The target is a LytR/AlgR family response regulator transcription factor from Shouchella, possibly just one domain of it. The site spans several strands and nearby loops, mixing hydrophobic and charged side chains.

Target sequence: MKIHVSKNRLFVIKRNQMVVISLNELLYIERIGSRSLIQTCTRMVEVNLSLKQISETLPNNFVRSHKSFIINKERIIEINTLNTNTVECVFEGDKSALLTKNNVDILFS

Starting antibody Fv: VH: EVQLVESGGGLVQPGGSLRLSCAASGFTISSYSMHWVRQAPGKGLEWVASINPKKGSTYYADSVKGRFTISADTSKNTAYLQMNSLRAEDTAVYYCARLFTEDNYYSYTSYWGQGTLVTVSS VL: DIQMTQSPSSLSASVGDRVTITCRASQSIMRYLAWYQQKPGKAPKLLIYSTGLLASGVPSRFSGSRSGTDFTLTISSLQPEDFATYYCQQTLSYPLTFGEGTKVEIK

Predicted structure:
């Protein structure tokens, strides 16, 4: 499985299909075990690449917010305290991702 | 194949001690958080303790804090629950369980042992 | 601590029935709720994680959904092997609290 970014689109290339994801619609990517779940406004696309591999292809508005998340900082609606070390980044459609408190400054760069 | 085998349960007097063991096979225990979950007869599930061997973090239910200690021995691929100052309300089947995936922030548990019975009775 | 209020405590149903079990969290747990199935004398088995993601090998008649802090497990057409006790668990933060369980019995 390969990924490629061109003209504001993420291309996920599988054996018998190519999935095209608009980067504007990409909210976050969540790591669960050996799999990464790309969450958009309308769909969730699974890839077997690490967050590091994915992050290397994405523009700089996509940031590693947590060991388990890459987020699109341009789509964050609100940020809420969740626990002592972690905040919740809220996106549209009641979707959310995690951000380590020590990394909050990454949102302003 | 992932397997978890508990041992060390039995009958013990109030105030006594037991050590439960959870022998793991099919994975390396140092890579996964491990849990103890108990179930009193006819009752529901209660989380007891967790250990993250990679970070060295341990967590306990309030009902067992100060009395129980969770640990792991990576050389034996085994997790332990040392239970001291046992009370009648600690009577339960104790399950050893492993997180669904390694290095996961979330505590989804998909691998469970078959449990070992601890009875605390005078 | 986050309390998980599960209902009903028991229900009777026939093979083929649609069964719905609910679980309410006392505060936000985002989507981090799991459902387990337990048969008498057996260890629990993970059915659903992250509200609605099926664990490996779980039949598609099982589904999960969320509205705010209210979570629902649905069995679309109950089968003989589904008579069991079901537990929800919040999986966001320690202590990892379970619901009280729902026993599904044959009518």
């Amino acid at each position: 499985m390969k990924i490629h970014v061109s003209k504001n689109r993420l291309f996920v290339i599988k054996r018998n299909q190519m999935v095209v994801i608009s980067l504007n619609e990409l909210l976050y990517i969540e790591r669960i075990g050996s799999r990464s779940l790309i969450q958009t406004c309308t769909r969730m696309v699974e890839v077997n690449l690490s967050l590091k591999q994915i992050s290397e292809t994405l523009p700089n508005n996509f940031v590693r917010s947590h060991k388990s998340f890459i987020i699109n900082k341009e789509r964050i609606i609100e940020i809420n305290t969740l626990n002592t070390n972690t905040v919740e980044c809220v996106f549209e459609g009641d979707k959310s991702a995690l951000l380590t408190k020590n990394n909050v400054d990454i949102l302003f760069s | 194949e992932v397997q978890l085998v508990e041992s060390g349960g039995g009958l013990v007097q109030p105030g006594g001690s037991l050590r439960l063991s959870c022998a793991a096979s099919g994975f390396t225990i140092s890579s996964y958080s491990m849990h103890w979950v108990r179930q009193a007869p006819g009752k529901g599930l209660e989380w007891v303790a967790s250990i993250n061997p990679k970070k060295g973090s341990t967590y306990y239910a309030d009902s067992v804090k100060g009395r129980f200690t969770i640990s792991a021995d990576t050389s034996k691929n085994t997790a332990y629950l040392q239970m001291n100052s046992l009370r009648a309300e600690d009577t339960a089947v104790y399950y050893c369980a492993r997180l669904f995936t390694e290095d996961n922030y979330y505590s989804y548990t998909s691998y469970w042992g078959q449990g070992t019975l601890v009875t605390v009775s005078s | 601590d986050i309390q998980m209020t599960q209902s009903p405590s028991s229900l009777s149903a026939s093979v083929g029935d649609r069964v719905t079990i609910t679980c309410r969290a006392s505060q936000s747990i985002m989507r981090y709720l799991a459902w387990y199935q337990q048969k008498p004398g057996k260890a629990p088995k993970l059915l659903i994680y992250s509200t609605g993601l099926l664990a490996s090998g779980v039949p598609s008649r099982f589904s999960g959904s969320r509205s705010g802090t209210d979570f629902t497990l649905t069995i679309s057409s109950l089968q003989p092997e589904d008579f069991a006790t079901y537990y929800c668990q919040q999986t966001l933060s320690y202590p990892l609290t379970f619901g009280e369980g729902t026993k599904v019995e044959i009518k």

All structures and binding outcomes here are computed, not measured. Numbering is sequential along each chain. Binder residues are marked VH or VL, and unmarked residues belong to the target. Each variant is built on the running best, initially the starting design.

Q: Do VL R31E and VL L92Y make a better, worse or equivalent binder?

A: A far worse one, by prediction. VL Arg31 had a salt bridge with Glu30 and hydrogen bonds to Tyr28 and the Ser96 backbone, while VL Leu92 lay against Leu82. The variant cannot be placed reliably, but a glutamate facing Glu30 would plausibly be repelled.

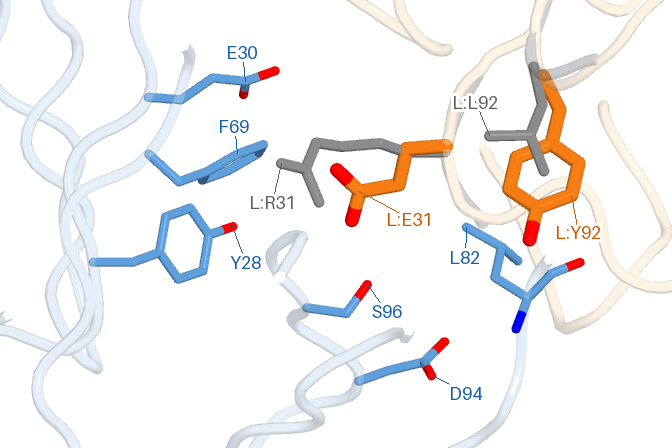
VL R31E and L92Y on the earlier pose near Tyr28, Glu30 and Leu82, with old side chains gray, new ones orange and target residues blue. Throughout, dashed lines are the polar contacts of just the one model drawn; only those that persist from model to model count as bonds in the text.

Q: VH Y105F with VL R31H: good idea or bad idea?

A: Good idea: predicted affinity rises, and this becomes the running best. VL His31 trades the salt bridge for a hydrogen bond and packing with Glu30. VH Phe105 keeps His66 but leaves Leu98. New hydrogen bonds join VL Ser28 to Glu88 and VL Tyr49 to Arg35. Neither substitution can be credited alone.

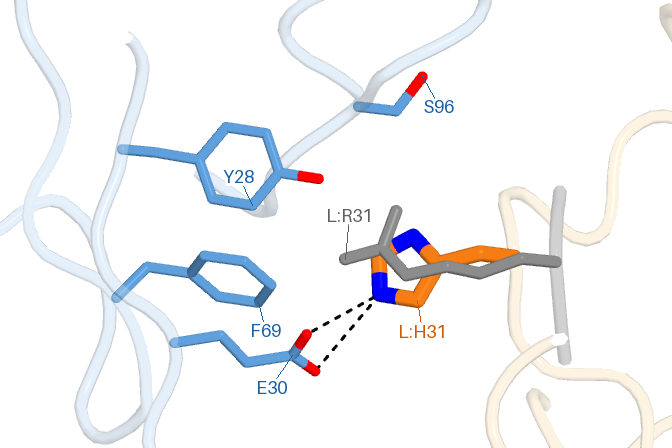
VL R31H near Tyr28, Glu30, Phe69 and Ser96.

Q: Imagine the running best with VL S28E, Y49E and S50L. How would affinity compare?

A: It is predicted to be far lower, with no dependable pose. Both newly hydrogen-bonded side chains are replaced, and VL Glu28 may repel Glu88. VL Ser50 only grazed Glu30 and Ile32.

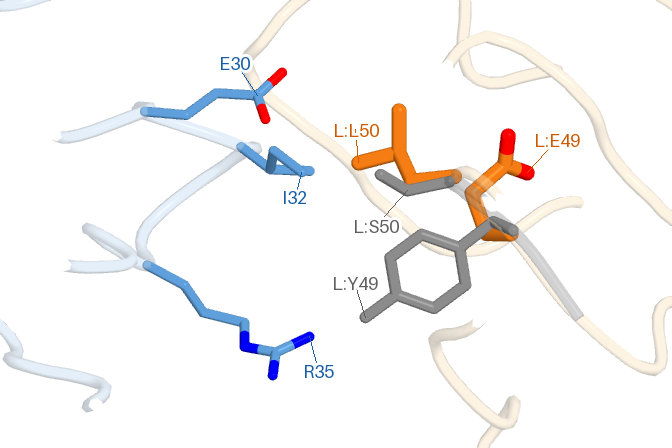
VL S50L and Y49E on the earlier pose near Glu30, Ile32 and Arg35.

Q: Do VH F105Y and VH Y108D compromise binding?

A: No, they strengthen predicted binding and are carried forward. The restored VH Tyr105 moves from His66 to lie against Arg31, Lys67 and Ser68, with a backbone hydrogen bond to Gly33. VH Asp108 reaches Gly33, where tyrosine had no lasting contact, and VH Glu102 engages His66 and Leu98. The CDR-H3 loop seems to settle differently.

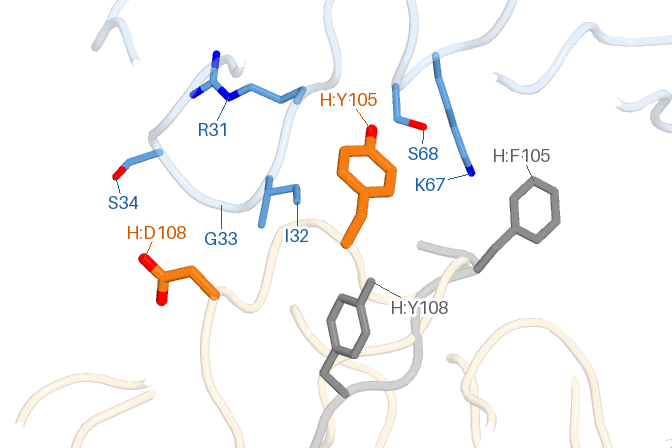
VH F105Y and Y108D near Arg31, Gly33 and Lys67, with the old binder laid onto the new pose.

Q: How do VL Y32F, S50T and L53I rate?

A: Very harmful, the prediction says. VL Phe32 and VL Thr50 sit closer to Leu98 and Ile32 respectively, while VL Ile53 stays peripheral. However, VH Tyr105 leaves Lys67 and VL His31 leaves Phe69, so these conservative changes may unsettle other contacts.

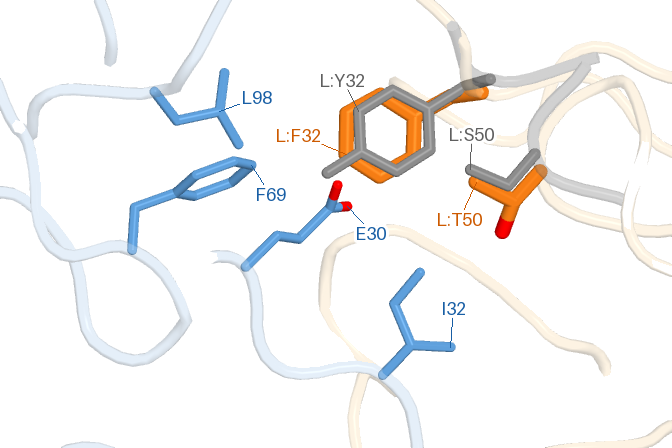
VL Y32F and S50T near Glu30, Ile32, Phe69 and Leu98.

Q: Is a variant with VH Y106L and VL S93D better, worse or equivalent?

A: Better as modelled, and it becomes the running best. VH Leu106 skims Gly33 as tyrosine did, and VL Asp93 newly brushes Asn83. The benefit may be indirect, since VH Asp108 now meets Ile32 and VL Met30 regains Leu82.

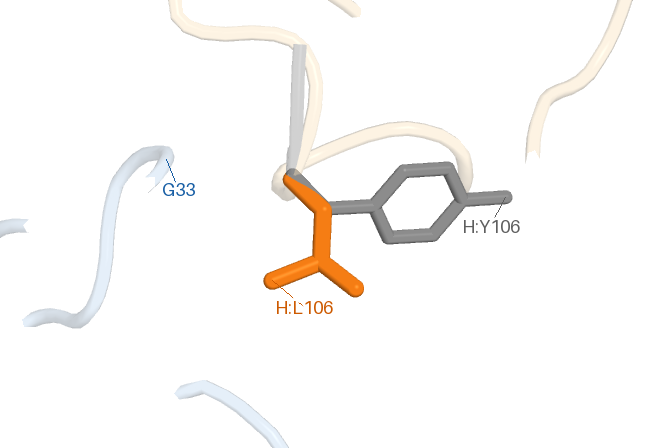
VH Y106L beside Gly33.

Q: VH E102M plus VL D93T: good or bad for binding?

A: Bad; predicted binding drops. VH Met102 keeps Leu98 but loses the His66 hydrogen bond, and VL Thr93 drifts from Asn83. With two acids gone, VH Lys55 also sits near the like-charged Lys67.

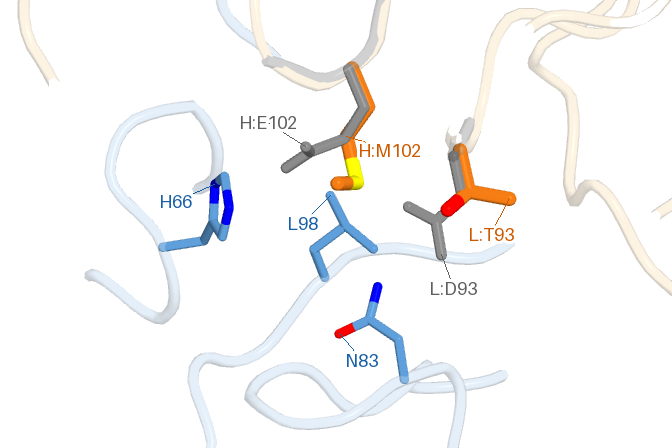
VH E102M and VL D93T near His66, Asn83 and Leu98.

Q: Suppose only VH F100P and VL H31Q change. What happens to affinity?

A: Computed affinity falls steeply. VH Pro100 gives up the phenyl ring's contact with Ile32. VL Gln31 still hydrogen-bonds to Glu30 but lacks histidine's packing against Glu30 and Phe69, suggesting that the bond alone may not suffice.

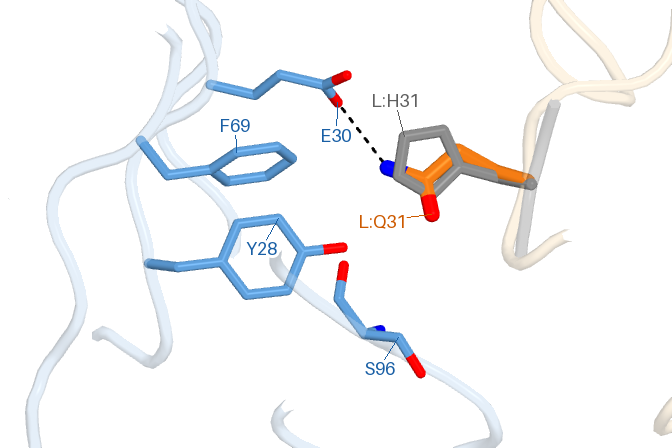
VL H31Q near Tyr28, Glu30, Phe69 and Ser96.

Q: Is binding compromised by VH Y105I and VL Y49K?

A: Yes, it is predicted to weaken. VH Ile105 retains the backbone bond to Gly33 but not the ring's contacts with Arg31, Lys67 and Ser68. VL Lys49 loses the hydrogen bond to Arg35, whose charge may repel it.

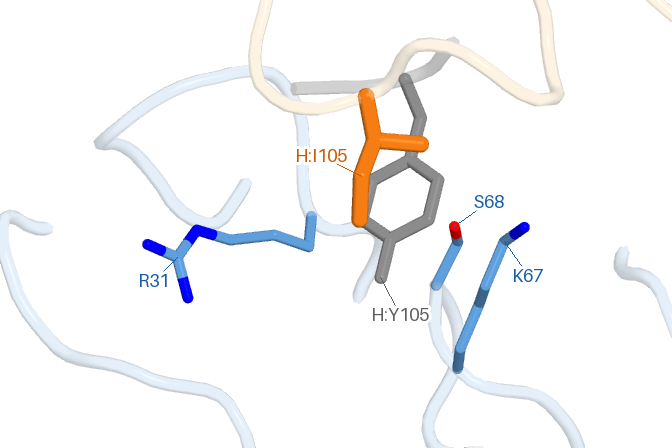
VH Y105I near Arg31, Lys67 and Ser68.

Q: How would you rate VH F100D, VH Y105F and VL L53Y?

A: Most likely very harmful, and the modelled pose shifts. VH Asp100 loses the hydrophobic Ile32, VH Phe105 keeps only Lys67, and VL Tyr53 exchanges Met44 for Ile32 and Arg35. With so much moving, no single cause stands out.

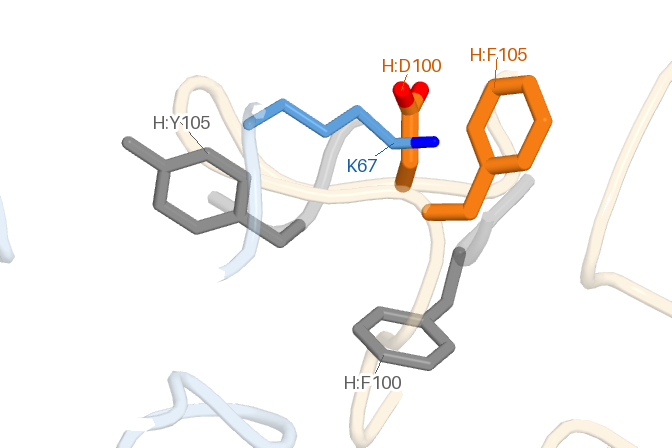
VH Y105F and F100D near Lys67, with the old binder laid onto the new pose.

Q: Better, worse or equivalent with VH L106S and VL S28F?

A: Far worse in the prediction, which yields no trustworthy pose. VH Leu106 only skimmed Gly33. VL Ser28 hydrogen-bonded to Glu88, which a phenyl ring cannot do, and the added bulk may fit poorly.

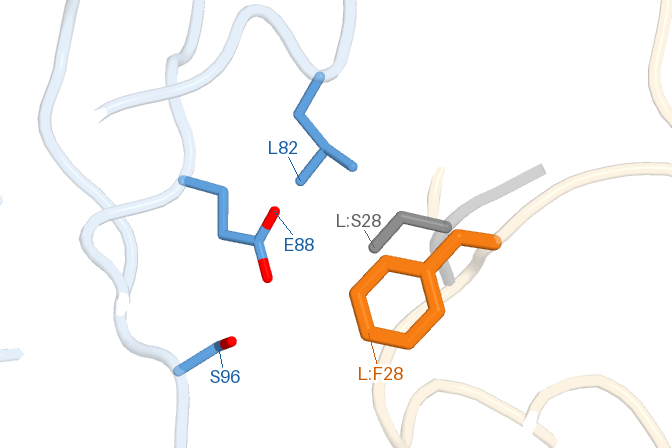
VL S28F near Leu82, Glu88 and Ser96.

Q: Are VH Y105V and VL Y32R a good idea?

A: No, predicted binding drops sharply. VL Arg32 gains a salt bridge with Glu30 in place of tyrosine's contact with Leu98, but VH Val105 keeps only its backbone bond to Gly33. The new charge pair apparently cannot offset the losses.

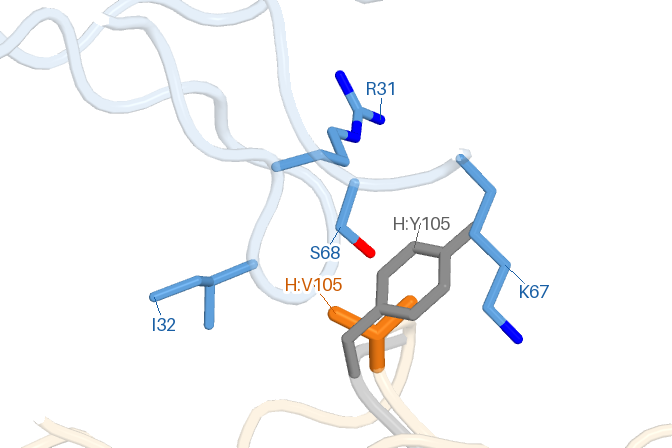
VH Y105V near Arg31, Ile32, Lys67 and Ser68.

Q: Picture the running best with VH F100P, VH N104D and VL Y49F. How does affinity compare?

A: It is predicted to be higher, and all three are kept. VH Pro100 loses Ile32, VL Phe49 loses the Arg35 hydrogen bond, and VH position 104 still has no stable contact. The gain may come from reshaping CDR-H3: VH Leu106 takes over Ile32, VH Glu102 switches from His66 to Ser68, and VH Asp103 adds a backbone hydrogen bond to Lys67. The proline is thus acceptable in this company, casting suspicion on its earlier partner, VL H31Q.

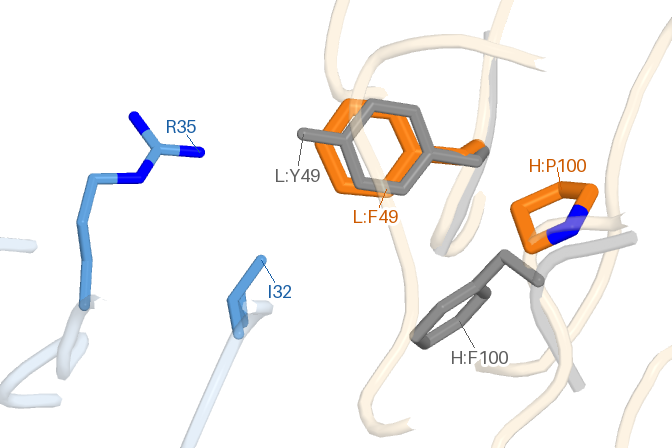
VL Y49F and VH F100P near Ile32 and Arg35.

Q: Would VH E102R, Y105F and D108P compromise binding?

A: Yes, modelled binding weakens. VH Arg102 and VH Phe105 keep most of their packing but both lose Ser68, while VH Pro108 merely grazes Gly33. VH Asp103 loses its backbone bond, and extra positive charge may be unwelcome around Lys67.

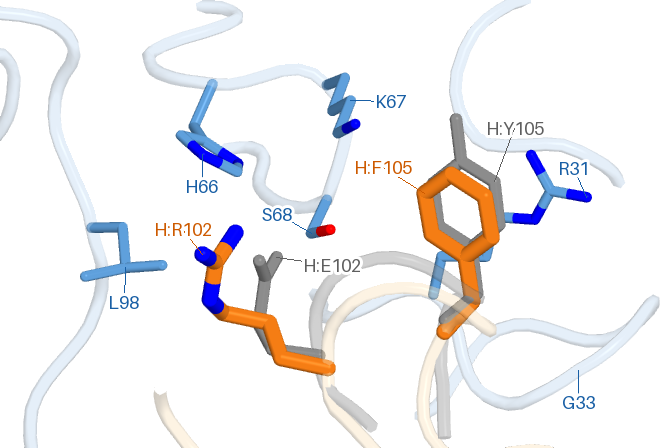
VH Y105F and E102R near Arg31, Lys67, Ser68 and Leu98.

Q: What is the verdict on VH D108S, VL Q27V and VL M30I?

A: Harmful, by prediction. The first two positions had little or no contact. VL Ile30 keeps Glu88, Ser96 and Leu98 but misses Ala97, and VL Ser28 loses its Glu88 bond. Flexible methionine may fit this strand surface better.

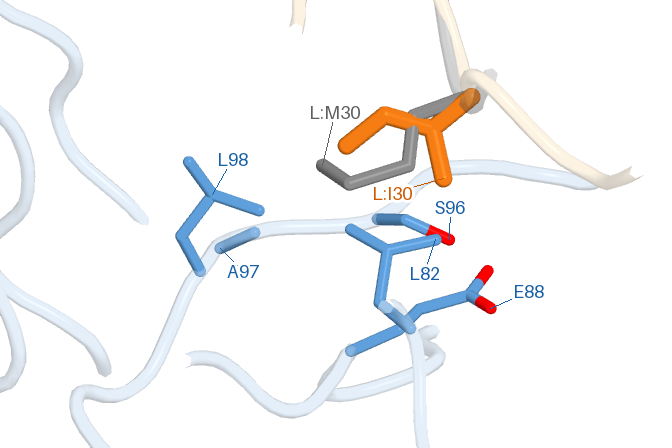
VL M30I near Glu88, Ser96, Ala97 and Leu98.

Q: Do VH T28S and VL F49Y give a better, worse or equivalent binder?

A: An equivalent one as computed, so the running best stands. VH position 28 stays off the target, and VL Tyr49 only brushes Ile32 and Arg35. Its hydroxyl appears to matter little here.

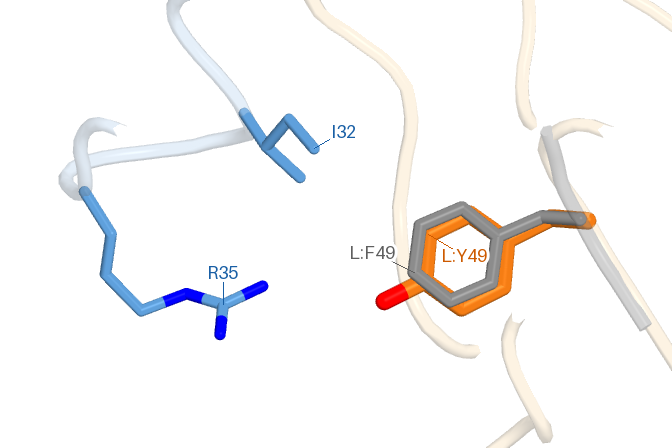
VL F49Y near Ile32 and Arg35.

Q: VH D103G with VL D93T: good idea or bad?

A: Bad; predicted binding falls a long way. VH Gly103 forfeits both the salt bridge and the backbone bond to Lys67. VL Thr93 loses the hydrogen bond that aspartate now makes to Asn83. Either loss could contribute.

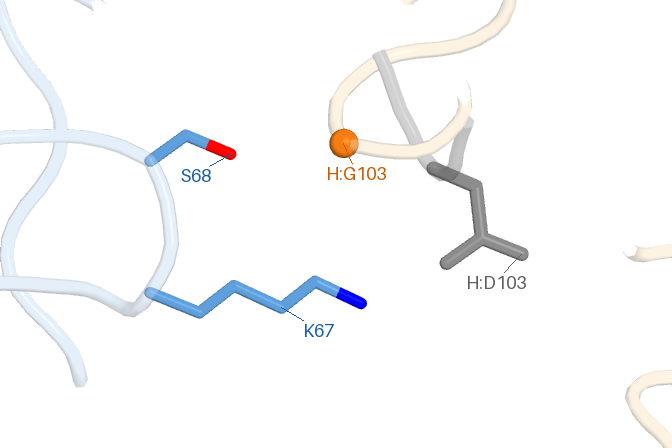
VH D103G near Lys67 and Ser68.

Q: If only VH S31D and VH E102L differ, how does affinity compare?

A: Expected affinity is roughly unchanged, and neither is kept. VH position 31 makes no lasting contact either way. VH Leu102 holds Leu98 without bonding to Ser68, so that hydrogen bond looks dispensable.

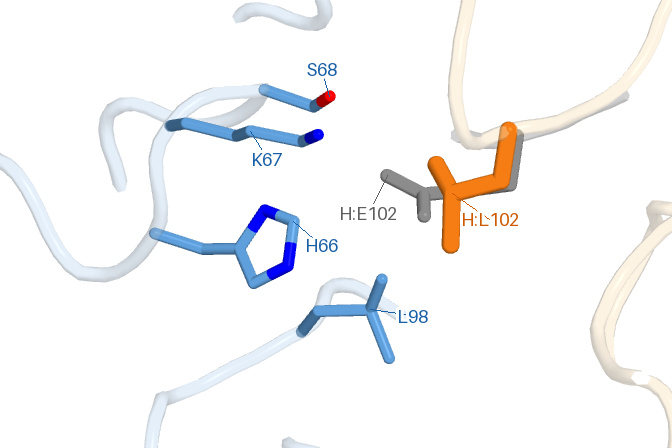
VH E102L near His66, Lys67, Ser68 and Leu98.

The best design overall carries VH F100P, N104D, Y106L and Y108D with VL R31H, Y49F and S93D. It is predicted to bind far better than the start, with a confidently modelled interface.

Final sequence: VH: EVQLVESGGGLVQPGGSLRLSCAASGFTISSYSMHWVRQAPGKGLEWVASINPKKGSTYYADSVKGRFTISADTSKNTAYLQMNSLRAEDTAVYYCARLPTEDDYLSDTSYWGQGTLVTVSS VL: DIQMTQSPSSLSASVGDRVTITCRASQSIMHYLAWYQQKPGKAPKLLIFSTGLLASGVPSRFSGSRSGTDFTLTISSLQPEDFATYYCQQTLDYPLTFGEGTKVEIK

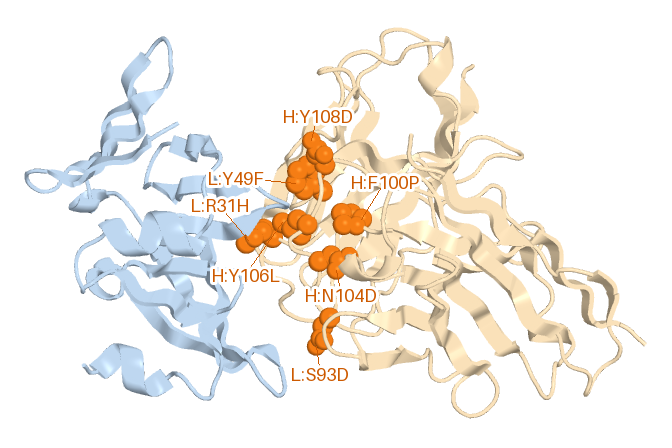
The final complex, with the target pale blue, the binder pale orange and side chains that differ from the start as orange spheres.

In CDR-H3, the predictions favor an acid at VH 103 to pair with Lys67, tyrosine at VH 105 to cover Arg31, Lys67 and Ser68, and leucine at VH 106 against Ile32. Either glutamate or leucine at VH 102 can serve against Leu98.

On the light chain, they favor a small hydrogen-bond donor at VL 28 for Glu88, methionine at VL 30 across Ser96 to Leu98, and the polar rings of VL His31 and VL Tyr32 around Glu30. VL Leu53 on Met44, VL Leu92 on Leu82, and hydrogen bonds from VL Asp93 to Asn83 and VL Arg66 to the Asp94 backbone complete the interface.

The predictions discourage acids facing Glu30 or Glu88, added positive charge near Lys67 or Arg35, branched aliphatic residues at VH 105, and bulk at VL 28. Because every variant combines substitutions, these preferences for individual positions remain inferences.